The binder covered a patch of the RNA 2',3'-cyclic phosphodiesterase from Sphaerochaeta where several strands meet loops rich in lysine and arginine, with phenylalanines and threonines lying among the charges. All structures and binding effects described here were predicted by computer rather than measured in a laboratory.

Target sequence: MRLFYALLFPEHTLRELISIQNAINPYLYKGNATRKENLHLTLAFLGEQDEKLLPLLSSILDALPGKEIEVTFNHLGVFPKKGGDIIYTGIAYHQRLFQVQKTLIALLQEYHVVFKDTRFKAHVTLFRRAQYEEIPSFTPCISRASSIALMQSHRVRGILTYSPIYSKILQ

Starting design, a 70-residue minibinder: MKKLTDDEMLELFYKAYKRVSDPALKEEAYANIMYFSDGDGDEEESEEELAEFRAFLKRAGVPDLSSDDD

A model of the two together, with the target as the first chain:
């Protein structure tokens, strides 16, 4: 199973992210907008994992702090790619977000879960394969994550789908 | 040329990420990890994109996994 941990957003935040996508879209010659149901903030990529690890991975999620996480989308950025860029909205530093992500990584390491241990760049992908000359100016917006989830990445009828396997509502 | 899955490409770029110390190479490996992690859409990589991926992996000193015969 292809797995990752992510922050998920409430409906009003998803509408704000779509509004940002709509502001960008007229500037693009080409690009694939992330579908509303796929908008997320990845905390950790796990890659291919054995199903027998699901109880452990769910227990790690339960051990994370359950307090509300404020998320400020404060800029647009790009990952340059031949064939078209990835456009994302970046996240201002928040101590709680950073601490939850560090705790997650430490637990994965403590329990010897093999995962993609990279630096953490908090972002939400908005477009892939984007071609443009410029992108618009950005107005920061404040939001809150509604949950943390263990997500499965898979295809349903050929459509890339992210399905929560286990989740924790943030309070 | 053998076509690798998104997960096989992710593994190659993760190996590159761990291996390199040059900040520019590390950022390039990171961008490719992000690219293959999301997997959004069904678009196939072009021959130019595949050649660029191989050229990067060579610069990073990562062997081509498509010929993994030990």
């Amino acid at each position: 199973m292809r797995l990752f941990y992510a922050l998920l957003f409430p409906e009003h935040t998803l509408r704000e992210l779509i509004s940002i996508q709509n502001a960008i879209n007229p500037y693009l010659y080409k690009g694939n907008a992330t579908r509303k149901e796929n908008l997320h903030l990845t905390l950790a990529f796990l890659g291919e994992q054995d199903e027998k690890l699901l109880p452990l991975l769910s227990s790690i999620l339960d051990a994370l702090p359950g307090k509300e996480i404020e998320v400020t989308f404060n800029h647009l950025g790009v990952f340059p790619k031949k064939g078209g860029d990835i456009i994302y909205t970046g996240i201002a530093y928040h101590q709680r977000l950073f601490q939850v992500q560090k705790t997650l990584i430490a637990l994965l390491q403590e329990y010897h879960v093999v995962f993609k241990d990279t630096r953490f760049k908090a972002h939400v992908t908005l477009f892939r394969r984007a071609q443009y000359e410029e992108i618009p100016s950005f107005t920061p917006c404040i939001s809150r994550a509604s949950s943390i989830a263990l997500m499965q990445s898979h295809r349903v009828r050929g459509i890339l789908t992210y399905s929560p396997i286990y989740s924790k509502i943030l309070q | 040329m053998k076509k690798l899955t998104d997960d096989e490409m992710l593994e190659l770029f993760y190996k590159a990420y761990k291996r390199v110390s040059d900040p520019a190479l590390k950022e390039e490996a990171y961008a490719n990890i992000m690219y293959f992690s999301d997997g959004d859409g069904d678009e196939e990589e072009s021959e130019e994109e595949l050649a660029e991926f191989r050229a990067f992996l060579k610069r990073a000193g990562v062997p081509d996994l498509s010929s993994d015969d030990d």

Each trial introduced mutations into the parent, meaning the best design so far, and was judged against it.

Trial 1 made E27V and Y30D in the binder's second helix, and predicted binding weakened. In the parent, E27 formed a salt bridge with target R119, while Y30 lay against target F79, T118, R119 and K121. The variant could not be placed reliably, but valine cannot pair with a charge and aspartate cannot cover the area of a ring, so either loss may have mattered.

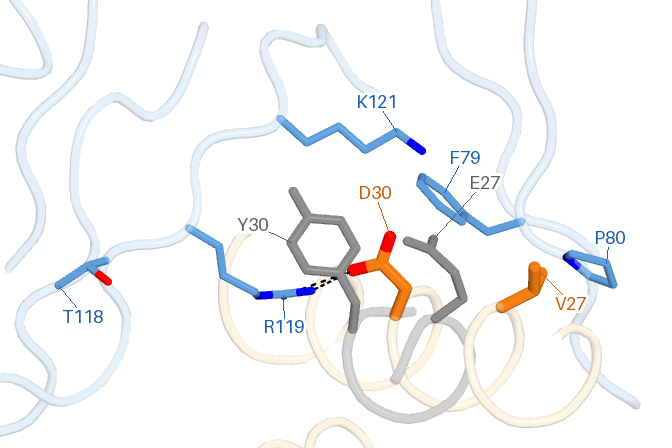
Y30D and E27V near target F79, T118, R119 and K121, with old side chains in gray, new ones in orange and target residues in blue. Throughout, dashed lines are the polar contacts of just the one model drawn; only those that persist from model to model count as bonds in the text.

In trial 2, the complex bearing E11D, Y14E, Y35K and D42N was predicted to be far looser than the parent's. Binder Y14 had rested on target K116, D117 and T118, and binder Y35 on target K81, I86 and R128. The two acids had formed salt bridges with target K116 and R155. No trustworthy arrangement emerged, and the damage could not be assigned to any one mutation.

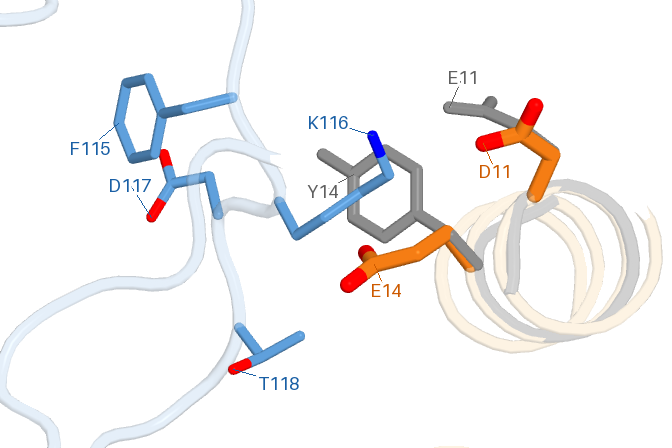
Y14E and E11D laid onto the parent's pose, beside target K116, D117 and T118.

Once E27A and E49D were made in trial 3, the modelled interaction was undermined. These glutamates had paired with target R119 and R129, respectively. The new geometry was uncertain, but alanine removed one charge, and the shorter aspartate may have left the other out of reach.

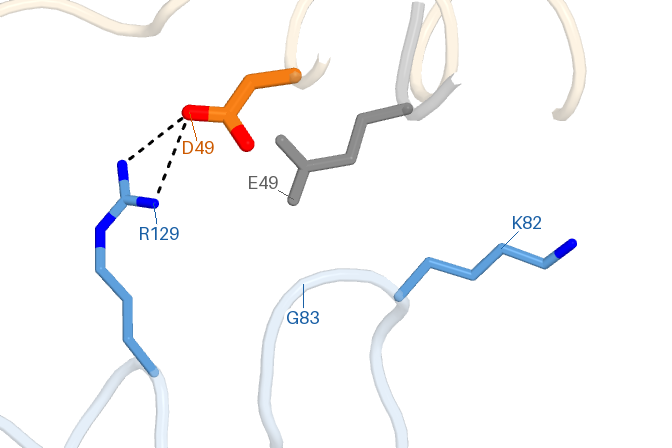
E49D with target K82, G83 and R129.

The D7L and Y30F variant of trial 4 was predicted to bind about as well as the parent, which was retained. In the first helix, L7 traded a salt bridge with target R2 for packing against it and removed a like charge near target E48, while binder L10 lost touch with target K116. F30 kept all of the tyrosine's packing partners, suggesting that the ring did most of the work at that position.

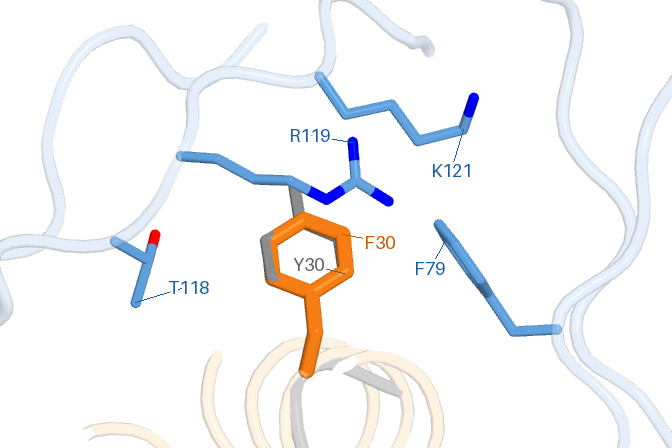
Y30F among target F79, T118, R119 and K121.

Trial 5, combining Y14A and Y35Q, was predicted to reduce affinity. Besides packing, binder Y14 had hydrogen-bonded to the backbone of target D117, and binder Y35 to target R129. Although the variant had no dependable placement, this result and trial 2 together suggested that at least one of these tyrosines anchored the complex.

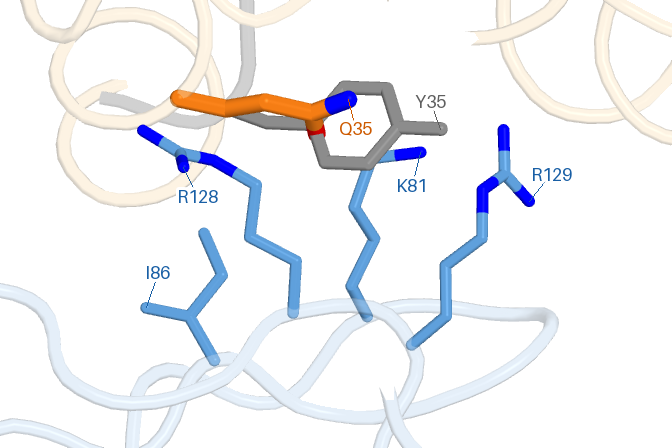
Y35Q with target K81, I86, R128 and R129.

Following F36Y and V62L in trial 6, computed binding was enhanced. In the second helix, Y36 kept the backbone hydrogen bond to target R2 and added both packing and a hydrogen bond with target K81. Elsewhere, binder Y30, I33 and D38 gained contacts with target R119, T118 and Y162, respectively, while binder G41 and E43 gave some up. Loop position 62 had no steady contact before or after, so the new hydroxyl was the likelier cause, though it was not tested alone. Both mutations were carried forward.

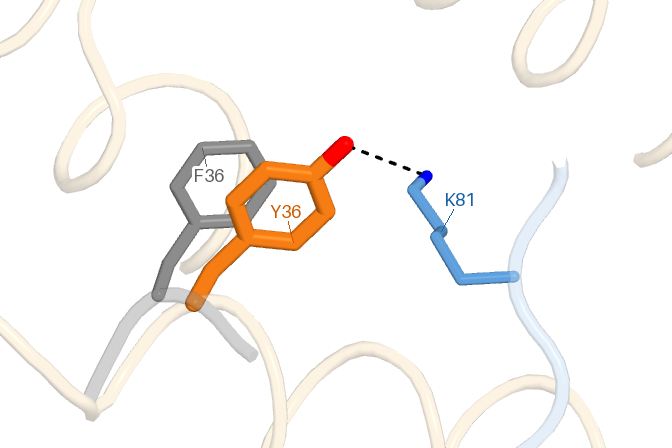
F36Y beside target K81.

Trial 7 introduced Y14W and G39A, and predicted binding weakened relative to the new parent. The larger W14 reached target F45 but lost the hydrogen bond to the backbone of target D117. In the binder's loop, the backbone bond from position 39 moved from target Y162 to R155, and binder L10, Y30 and I33 also lost contacts. A bigger ring may have gained surface at the expense of its neighbours' fit.

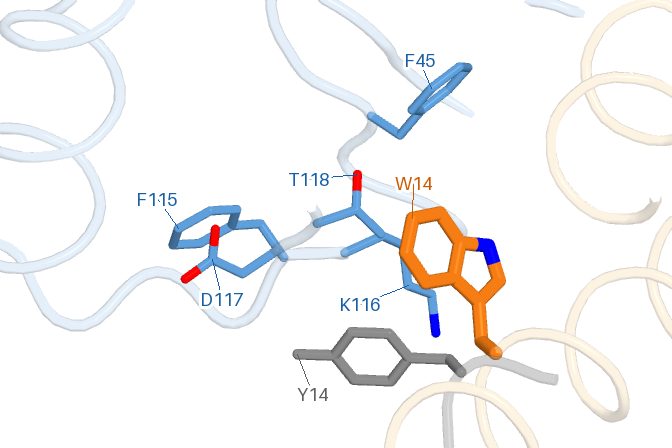
Y14W with target F45, K116, D117 and T118.

In trial 8, the complex carrying Y14F, I33R, D40I and E52R was expected to be much looser than the parent's. No credible pose was found, but F14 lacked the hydroxyl that had bonded to target D117, and R33 put a charge where isoleucine had touched target T118. The other mutations removed acids paired with target R155 and K82. So large a shift toward positive charge probably suited this basic surface poorly.

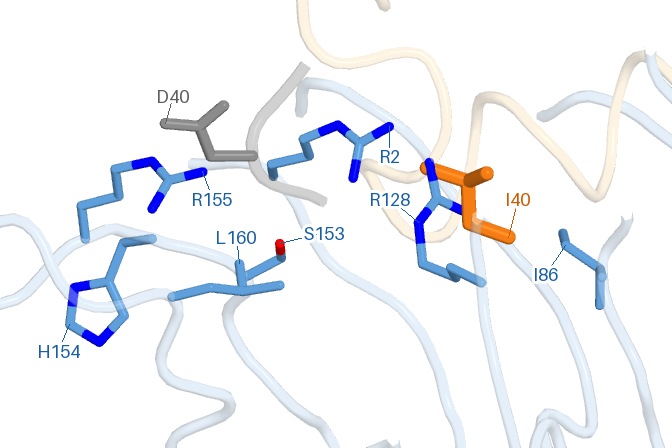
D40I laid onto the parent's pose, near target R128, S153, H154 and R155.

Once F13Y, S37K, D42L and S67V were made in trial 9, the predicted interaction was strengthened. Binder Y13 only grazed target K81, K37 kept serine's contacts with target R2 and F45, and positions 42 and 67 had no lasting partner. Binder E11 and E52 gained packing on target K116 and K81, respectively, while binder D38 lost its bond to target Y162. These small shifts did not clearly explain the gain. All four mutations passed into the parent.

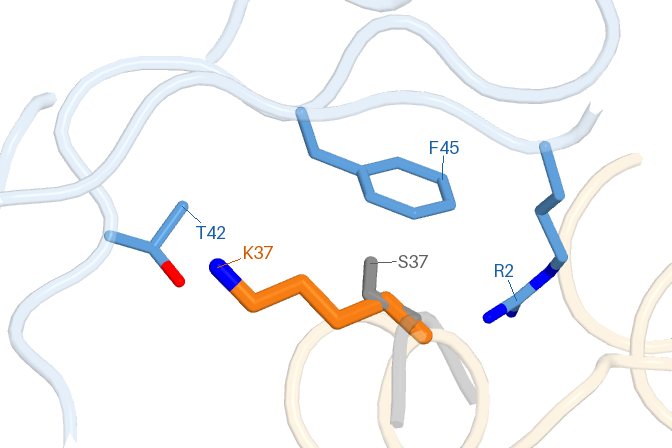
S37K with target R2, T42 and F45.

The Y30Q and Y36D variant of trial 10 was modelled as a far weaker binder. It lost both the ring that lay across target F79, T118, R119 and K121 and the ring that engaged target K81, and its placement was unresolved. An aspartate might seem a natural partner for lysine, but it offers little surface to pack along the lysine's hydrocarbon stem, which may have been part of the problem.

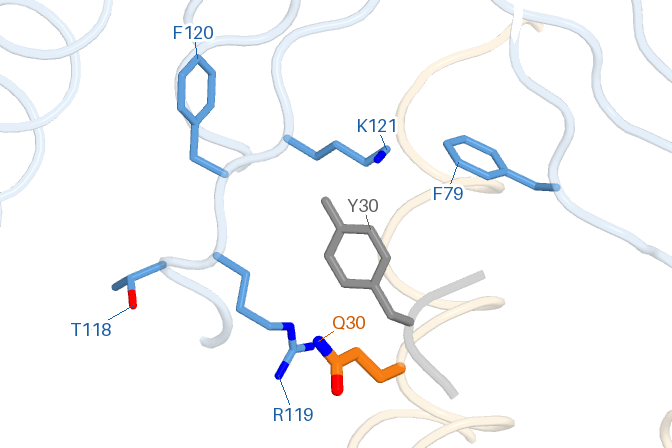
Y30Q among target F79, T118, R119 and K121.

Trial 11, with L10D and Y17R in the first helix, was predicted to reduce affinity sharply. Binder L10 had nestled against target F45 and K116, while binder Y17 had touched target T118 and bonded to the backbone of target R119. With no reliable structure to inspect, plausible causes were a charge forced against a phenylalanine and an arginine brought up to an already positive loop.

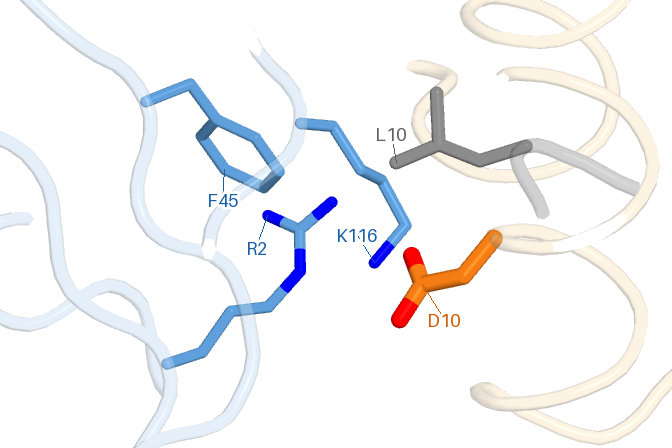
L10D laid onto the parent's pose, near target R2, F45 and K116.

Following S21T and E45A in trial 12, computed binding was essentially unaltered. Both positions lay in binder loops and made no persistent contact with the target in either form, consistent with their tolerance of change. The parent stayed as it was.

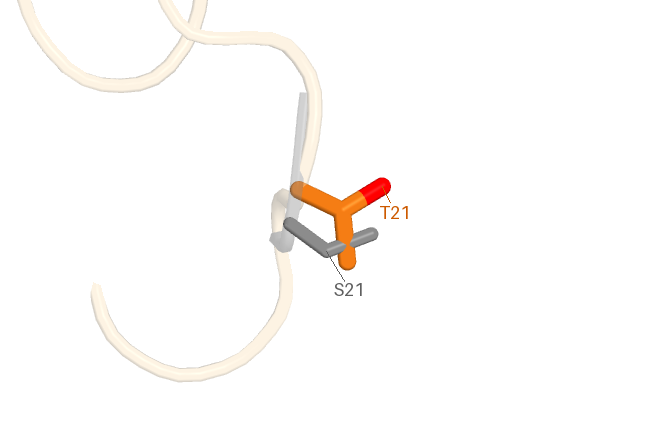
S21T, with no target residue close enough to be drawn.

Trial 13 made Y36F, D38Q, G39S and E43G, and predicted binding weakened. Returning to phenylalanine erased the contacts between binder position 36 and target K81, echoing trial 6, and G43 gave up salt bridges with target R129 and R155. Binder Q38 bonded to target T125 and R128, and the backbone at position 39 switched from target R2 and S153 to R155. New salt bridges formed elsewhere too, but apparently did not repay the losses.

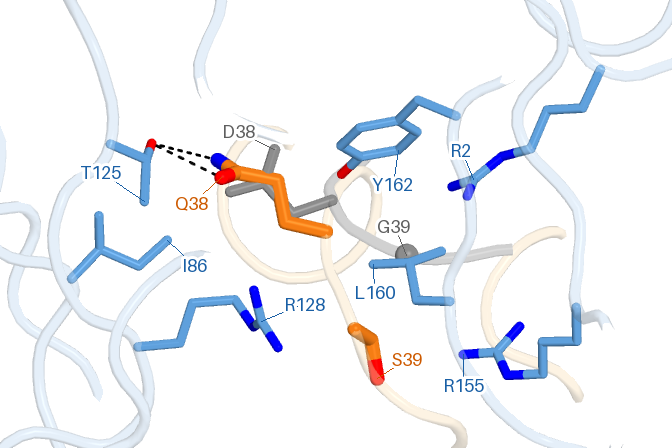
D38Q and G39S with target R2, T125, R128, R155 and Y162.

In trial 14, the complex bearing F53L and R54E was predicted to be tighter than the parent's. Neither of these third-helix positions touched the target steadily in parent or variant, and binder E11 and E52 lost some packing, so contacts did not account for the result. Replacing arginine with glutamate may have improved long-range attraction to the basic site. Both mutations were kept.

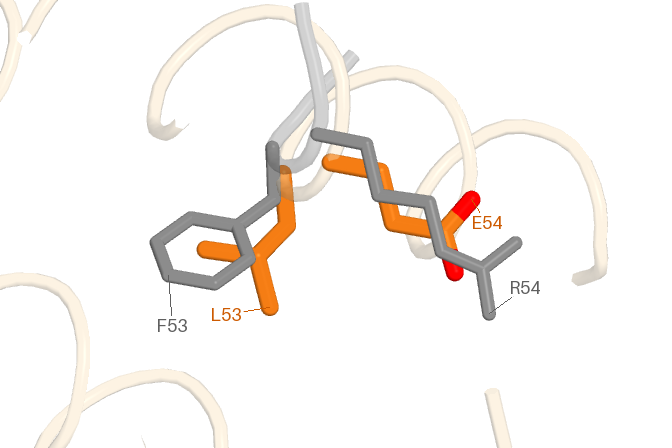
F53L and R54E, with no target residue near enough to be shown.

Once A31V and N32E were made in trial 15, the modelled interaction was undermined. In the second helix, V31 still met target F79, and E32 exchanged a hydrogen bond with target K81 for packing and a salt bridge. However, neighbouring binder Y30 lost its bond to the backbone of target R119 and its packing on target K121, and binder D7 stopped packing on target R2. The added bulk may have nudged the helix out of its best fit.

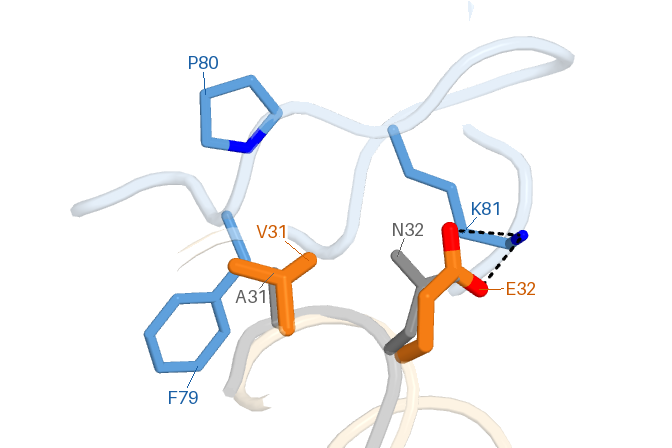
A31V and N32E beside target F79, P80 and K81.

The best design overall came from trial 14. It carried F13Y, F36Y, S37K, D42L, F53L, R54E, V62L and S67V, had a confidently modelled interface, and was predicted to bind far better than the starting design.

Final sequence: MKKLTDDEMLELYYKAYKRVSDPALKEEAYANIMYYKDGDGLEEESEEELAELEAFLKRAGLPDLSVDDD

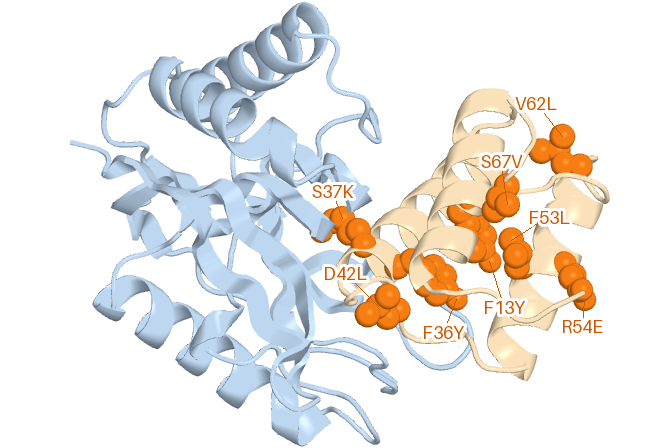
The whole final complex, with the target in pale blue, the binder in pale orange and side chains that differ from the start as orange spheres.

Taken together, the predictions favored an interface built on aromatic rings, most of which also made hydrogen bonds. Binder Y14 and Y17 engaged the target loop from K116 to R119, a ring at position 30 covered target F79 and T118, and binder Y35 and Y36 both lay against target K81. Phenylalanine appeared sufficient at 30, whereas tyrosine was favored at 14 and 36. Nonpolar binder L10 met target F45, while M34 and a small A31 met target F79.

Around that core, the favored designs kept acids at binder positions 11, 27, 40, 43, 49 and 52, facing the target's lysines and arginines. Because mutations always came in groups, these individual preferences remained inferences. The predictions argued against replacing the interface rings with small or charged residues, stripping away paired acids, or enlarging side chains that already fitted, even when doing so created a new contact.